Side-chain swaps in an antibody Fv against a plasmid stabilization protein

The target is a plasmid stabilization protein from Pseudomonadota: MTRARFTREARAEFLAQTAYYETLRKGLGARFRAEIEQAAQLAATFPLHGRPGPASTRSRLVADFPFKLVYAQADFGILIHAVAGDHQLPEYWLGRVRRNGT

The starting Fv has a heavy chain (HC) and a light chain (LC), each numbered sequentially: VH: QVQLVQSGAEVKKPGSSVKVSCKASGYTFTSFAYSWVRQAPGQGLEWMGRIIPRFDIANYAQKFQGRVTITADKSTSTAYMELSSLRSEDTAVYYCARASPLGYGKFVPDYWGQGTTVTVSS VL: QSVLTQPPSASGTPGQRVTISCSGSSSIFASLYINWYQQLPGTAPKLLIYDNNYRARGVPDRFSGSKSGTSASLAISGLQSEDEADYYCAAGIISKHTDVFGGGIKLTVL

Folding the sequences together gives this model.
Amino acid sequence: MTRARFTREARAEFLAQTAYYETLRKGLGARFRAEIEQAAQLAATFPLHGRPGPASTRSRLVADFPFKLVYAQADFGILIHAVAGDHQLPEYWLGRVRRNGT
Amino acid sequence: QVQLVQSGAEVKKPGSSVKVSCKASGYTFTSFAYSWVRQAPGQGLEWMGRIIPRFDIANYAQKFQGRVTITADKSTSTAYMELSSLRSEDTAVYYCARASPLGYGKFVPDYWGQGTTVTVSS
Amino acid sequence: QSVLTQPPSASGTPGQRVTISCSGSSSIFASLYINWYQQLPGTAPKLLIYDNNYRARGVPDRFSGSKSGTSASLAISGLQSEDEADYYCAAGIISKHTDVFGGGIKLTVL
Repeated sequence: MTRARFTREARAEFLAQTAYYETLRKGLGARFRAEIEQAAQLAATFPLHGRPGPASTRSRLVADFPFKLVYAQADFGILIHAVAGDHQLPEYWLGRVRRNGT
Repeated sequence: QVQLVQSGAEVKKPGSSVKVSCKASGYTFTSFAYSWVRQAPGQGLEWMGRIIPRFDIANYAQKFQGRVTITADKSTSTAYMELSSLRSEDTAVYYCARASPLGYGKFVPDYWGQGTTVTVSS
Repeated sequence: QSVLTQPPSASGTPGQRVTISCSGSSSIFASLYINWYQQLPGTAPKLLIYDNNYRARGVPDRFSGSKSGTSASLAISGLQSEDEADYYCAAGIISKHTDVFGGGIKLTVL
């Protein structure tokens, strides 16, 4: 069974955004966490369904939130490099992918 | 192709209300927040509030709390700012700005409408 | 009373480097993030720098931002006549879900 893992940077983004959403409205952070976890599981199950990106990455939109998971294939399944706003340009995470390798 | 087009200039009497519209096009409306900023003649920029349309959550500067209402209509990709109990000091250009969410509660107004002049005549 | 303080004016000559400042109280300034805007007469503000030191798309690298202690700075190197404008710092106050602008500074280029 393939697994999804978050890099340190991606985990930090996930936790910080979850905390922010909870301060904005009670329960919104919990909804965000659930949608991130579901998107990560879907990306691990169907890694080739994500939209292709630079450095052999793919991305998957997070349901109901303006975010995407940026990930690459790994031996154990997928490695998530960023929890990124779906509108962000340039790709601020590209250096992370090159440092962590795929 | 990103556009923010605001409603036209208005002349208002003291004590009335004004509602300014800001229509977005060329991108996904609900991927951004929308800030309202005004500028009185010869004065600086003054932040009034922001709405996050995806969640229908608005926050206001303390100065305007109770007089300003910021809303959004997702079906028309339009943000609104309504200011009530107008005074001569409310004479200003009112800007809407698309605010990019950088994550972690950070927002950056990165594209601005043309501005709407509101004149409150005494 | 503004959370952010800017001097009312600054000046420089073409080709020189100028630094525009923005300061705040030591109690909250470290928790702020700073954006910088240029406003030409009769126009909407234009984003130059966001989140303390990142340049907005299309902004020349002669514009740079920094934040330290209780102040933030916008540096403009190779000053040009078209840089004559009003410059605003703005801060996001994450804990309050609000933003605030500084009073602005008029930059004159001789």

All structures and binding effects described here are computed, not measured.

Incorporating HC R54N + N59F is predicted to reduce affinity. HC Arg54 lies against target Asp64, Phe65 and Pro66, whereas the shorter, uncharged asparagine only grazes that loop. HC Phe59 gains packing on target Leu24, apparently too little to compensate. The starting design remains the running best.

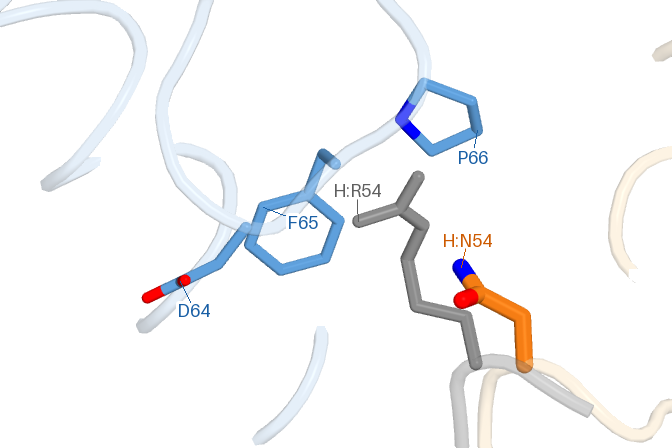
HC R54N, with the old side chain gray, the new one orange, and target Asp64, Phe65 and Pro66 blue. In every panel, a dashed line is a polar contact in that particular model; the description keeps to bonds found in a majority of the models.

Introduced into this binder, HC S100H + G105M is a large setback for predicted binding. HC Ser100 originally brushes target His87, and HC Gly105 brushes target Gln17 and Tyr20. Larger residues may not fit, but the variant cannot be placed reliably enough to tell.

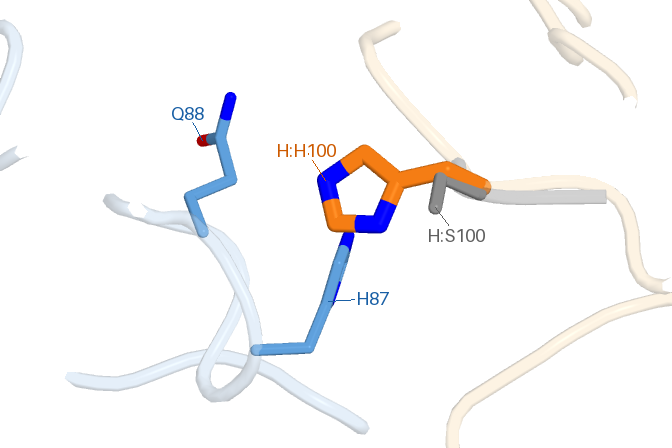
HC S100H overlaid on the earlier pose, beside target His87 and Gln88.

Carrying HC I57Q + P101T, the binder is expected to bind less well than the running best. HC Gln57 keeps target Leu24 but loses Arg25, and HC Thr101 gives up target His87. Although HC Leu102 gains target Gln88, the polar replacements seem to pack less well overall.

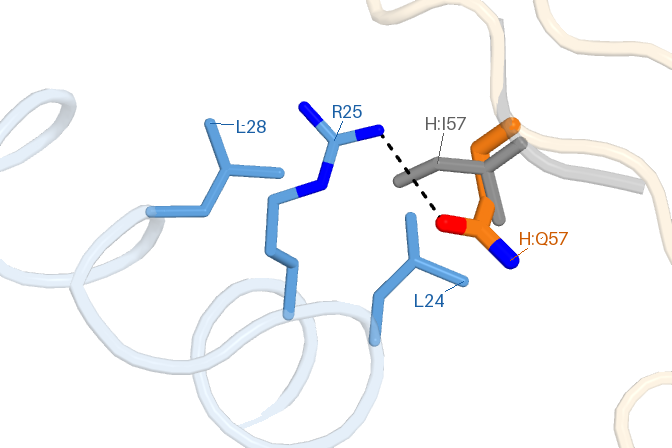
HC I57Q with target Leu24, Arg25 and Leu28.

From what the model says, HC D56Q + P101R likely diminishes binding greatly. HC Asp56 only skims target Arg25, while HC Pro101 rests on target His87. No dependable pose emerges; a long, charged arginine may be hard to accommodate in place of the compact proline.

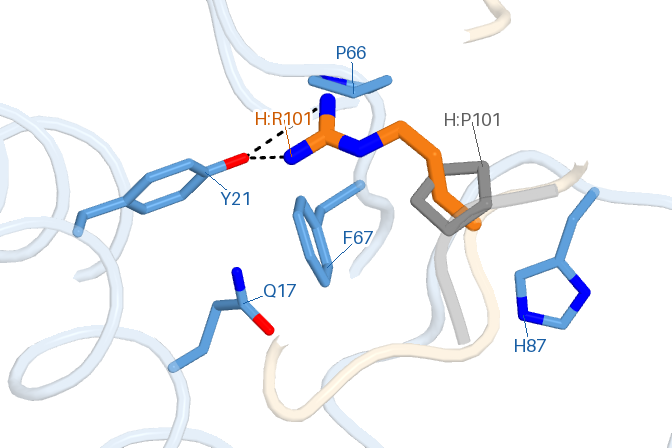
HC P101R with target Gln17, Tyr21, Pro66, Phe67 and His87.

Incorporating HC F55L + LC H97I is predicted to reduce affinity sharply. HC Phe55 sits among target Tyr21, Leu28 and Phe65, and LC His97 against target Tyr20, Thr23 and Leu24. Branched side chains may substitute poorly for these flat rings, though the new contacts are unresolved.

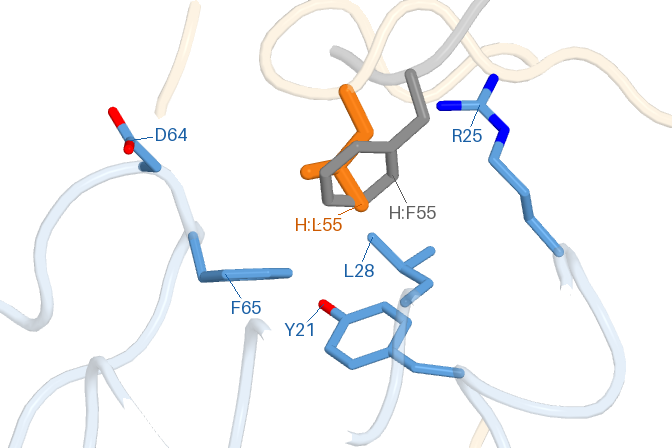
HC F55L with target Tyr21, Leu28 and Phe65.

Introduced together, HC T30G + I57D is a major setback for modelled binding. HC Thr30 hardly reaches target Pro66, but HC Ile57 covers target Leu24 and Arg25. The variant's placement is uncertain; a carboxylate plausibly suits the leucine surface poorly, despite the neighbouring arginine.

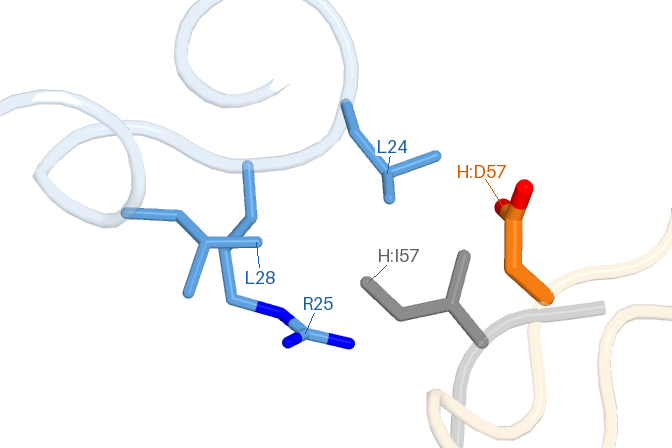
HC I57D with target Leu24, Arg25 and Leu28.

Carrying HC L102I + Y104G, the binder is greatly improved in predicted binding and becomes the running best. HC Ile102 packs against target Gln88, which leucine only grazed. HC Gly104 loses target Glu13 and Ala16 but keeps the backbone hydrogen bond to Gln17. Elsewhere, HC Pro101 replaces HC Arg54 on target Pro66, LC Tyr54 gains target Tyr92, and LC Ile94 gains target Tyr20. The interface appears to resettle, through either swap or both.

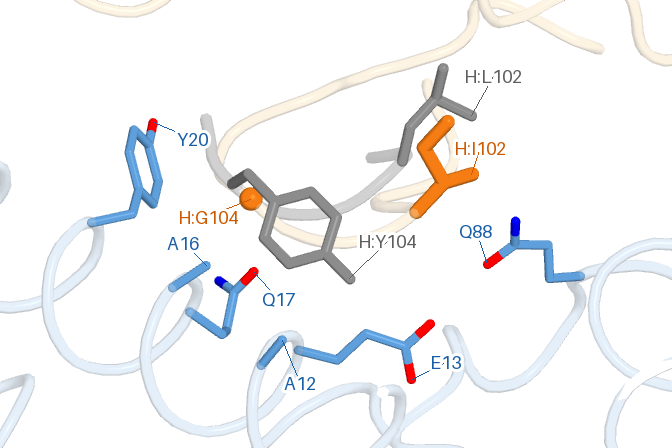
HC L102I + Y104G with target Glu13, Ala16, Gln17 and Gln88.

According to the model, HC S31D + R54N + N59V + LC R57I likely diminishes binding. HC Asp31 packs against target Pro66 but brings its negative charge near target Asp86. HC Asn54 retains the hydrogen bond to the target Asp64 backbone while losing arginine's packing on Asp64 and Phe65. Either effect could contribute. HC Val59 stays marginal, and LC Ile57 meets target Pro90 instead of Leu89.

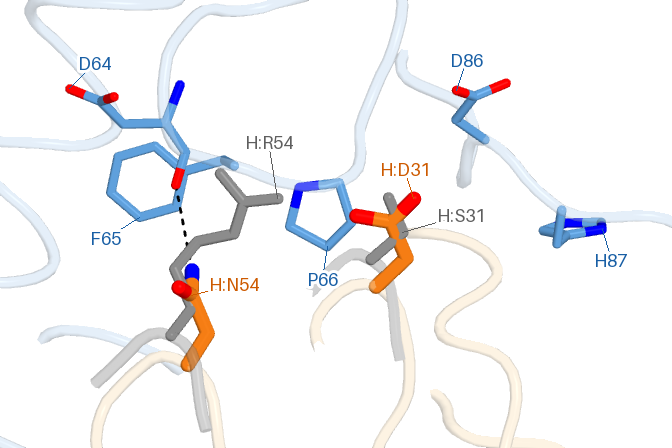
HC S31D + R54N with target Asp64, Phe65, Pro66 and Asp86.

Incorporating HC F55K + I102T is expected to reduce affinity severely. Lysine brings a charge where HC Phe55 met target Tyr21, Leu28 and Phe65, and threonine offers target Gln88 less surface than HC Ile102. Lost hydrophobic packing is a reasonable inference, without a trustworthy pose to confirm it.

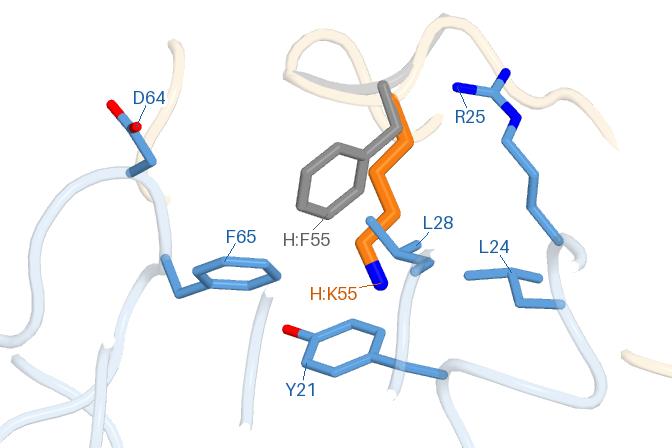
HC F55K overlaid on the earlier pose, beside target Tyr21, Leu28 and Phe65.

Introduced into the running best, HC S31Y + F55M + P101G + I102M is a large setback for computed binding. The swaps enlarge peripheral HC Ser31 and replace the HC Phe55 ring, HC Pro101 on target Pro66 and HC Ile102 on target Gln88. Glycine may also loosen the loop, but the complex is too uncertain to assign a cause.

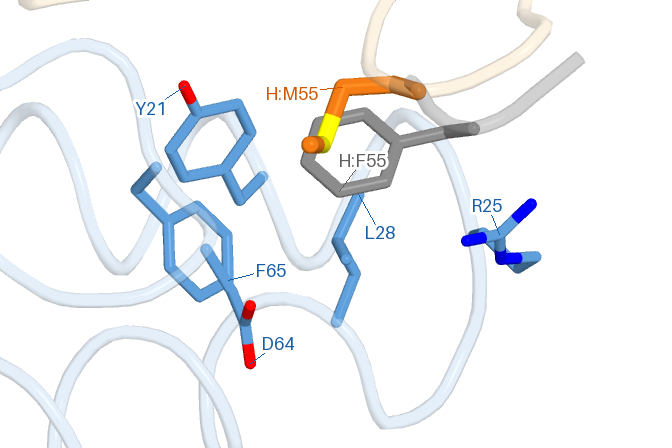
HC F55M with target Tyr21, Leu28 and Phe65.

Carrying HC R54E + F55M, the binder is strongly impaired in predicted binding. HC Glu54 loses arginine's hydrogen bond and packing, and probably repels nearby target Asp64. HC Met55 keeps target Leu28, Phe65 and the backbone hydrogen bond to Arg25, but loses the aromatic partner Tyr21. New packing of HC Ile102 on target His87 does not compensate.

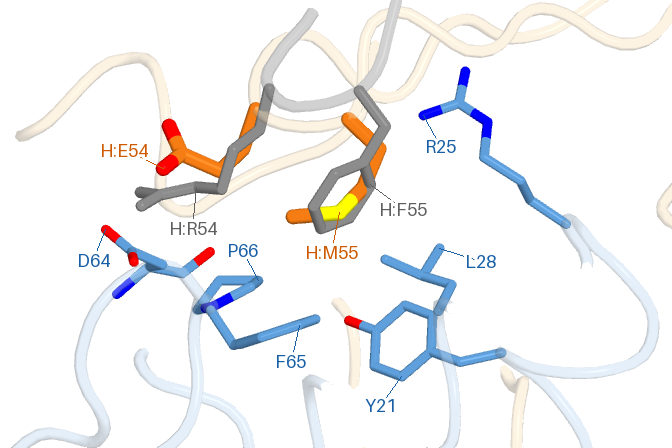
HC R54E + F55M with target Tyr21, Leu28, Asp64 and Phe65.

From what the model says, HC S100I + G104Y + K106R + LC I94V likely enhances binding, making this variant the running best. HC Ile100 packs against target His87, which serine only brushed, and the restored HC Tyr104 again covers target Glu13 and Ala16. HC Arg106, like lysine, makes no lasting contact, and LC Val94 keeps target Tyr20. The added packing probably explains the gain, suggesting that the earlier improvement may not have required glycine at HC 104.

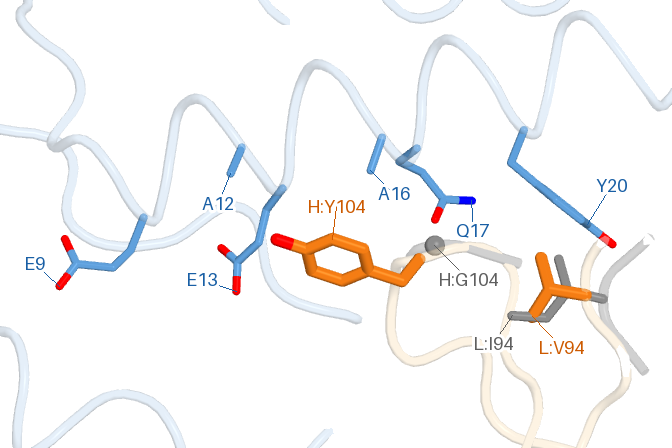
HC G104Y + LC I94V with target Glu13, Ala16, Gln17 and Tyr20.

Incorporating HC R54P + G103L + G105A + LC Y54F is predicted to reduce affinity greatly. HC Pro54 abandons target Asp64, and LC Phe54, lacking the hydroxyl, keeps target Tyr92 but loses Glu91. HC Ala105 trades a backbone hydrogen bond to target Gln17 for packing on Tyr20. LC Val94 loses that tyrosine, and HC Pro101 loses target Phe67. HC Leu103 gains target Glu13, Gln17 and Phe67, so the added bulk may partly displace existing contacts.

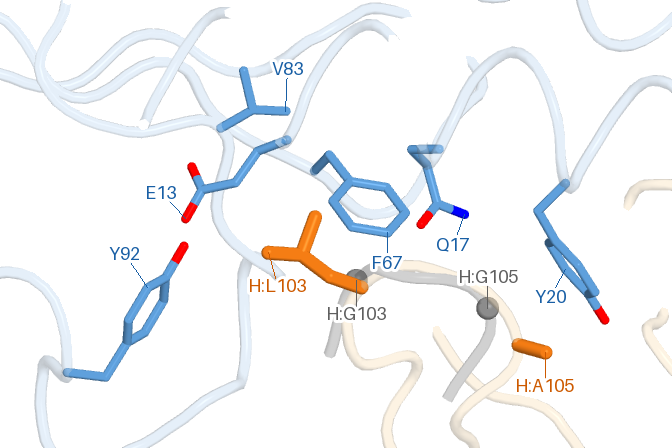
HC G103L + G105A with target Glu13, Gln17, Tyr20 and Phe67.

Introduced into this binder, HC Y104R + LC Y50R is a severe setback for modelled binding. HC Arg104 preserves tyrosine's contacts, and framework LC Arg50 only skims target His87 and Leu89, so local contacts do not explain the result. A wider shift may matter: HC Arg54 and Pro101 leave target Asp64, Pro66 and Phe67, while new contacts form at target His87 and Leu89.

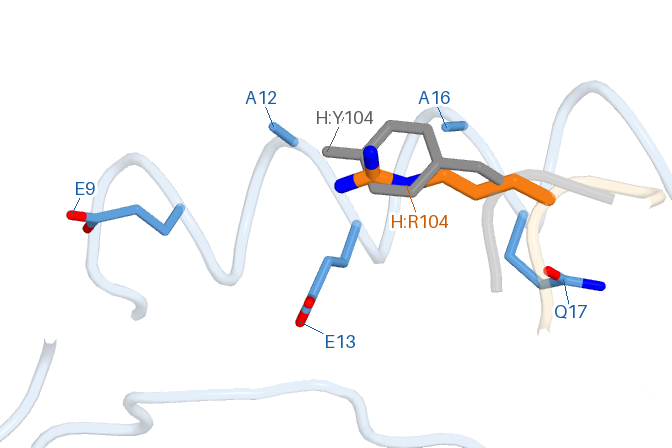
HC Y104R with target Glu13, Ala16 and Gln17.

Carrying HC G103Q + LC R55K, the binder is improved in predicted binding, and both swaps are kept. Where glycine only grazed target Gln17 and Phe67, HC Gln103 lies against target Glu13 and Tyr92 and hydrogen-bonds to Gln88. HC Tyr104 also gains target Ala12. LC Lys55, like arginine, scarcely meets target Leu89, so glutamine is the likelier contributor, though it is not tested alone.

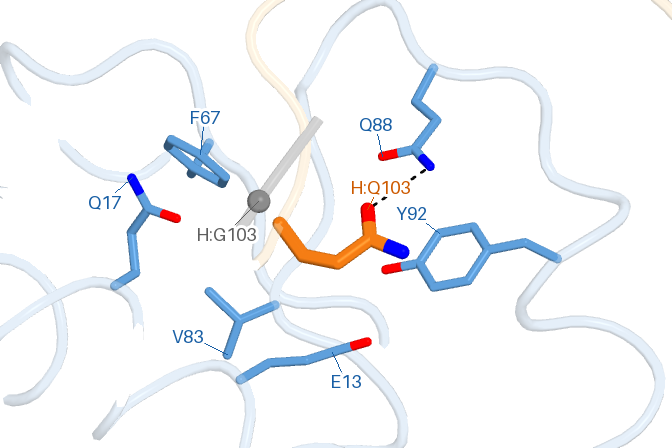
HC G103Q with target Glu13, Gln88 and Tyr92.

This variant is the overall best, with a confidently modelled interface and far better predicted binding than the start. It carries HC S100I + L102I + G103Q + K106R and LC R55K + I94V: VH: QVQLVQSGAEVKKPGSSVKVSCKASGYTFTSFAYSWVRQAPGQGLEWMGRIIPRFDIANYAQKFQGRVTITADKSTSTAYMELSSLRSEDTAVYYCARAIPIQYGRFVPDYWGQGTTVTVSS VL: QSVLTQPPSASGTPGQRVTISCSGSSSIFASLYINWYQQLPGTAPKLLIYDNNYKARGVPDRFSGSKSGTSASLAISGLQSEDEADYYCAAGIVSKHTDVFGGGIKLTVL

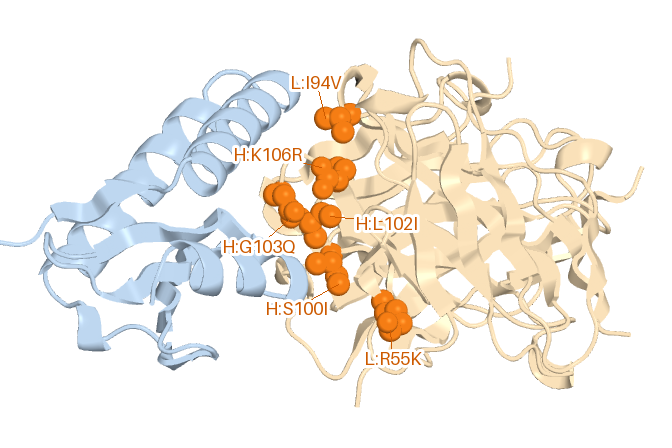
The final complex, with the target pale blue, the binder pale orange and side chains that differ from the start as orange spheres.

The predictions favor an aromatic HC Phe55 among target Tyr21, Leu28 and Phe65, flanked by hydrophobic HC Ile57 on target Leu24 and Arg25 and long, positive HC Arg54 at target Asp64. In the third HC binding loop, they favor isoleucines at 100 and 102 against target His87 and Gln88, proline at 101 on target Pro66 and Phe67, and a hydrogen-bonding glutamine at 103. HC Tyr104 covers the target helix around Glu13 and, with HC Gly105, makes backbone hydrogen bonds to target Gln17. HC Phe107, LC Val94 and LC His97 surround target Tyr20, while LC Tyr54 and Arg57 cover target Leu89, Glu91 and Tyr92.

Disfavored variants place acids near target Asp64 or Asp86, replace HC Arg54, Phe55 or Pro101, make HC 57 polar, enlarge HC Gly105, or put arginines at HC 104 and LC 50. Because every variant combines swaps, each single-position preference remains an inference.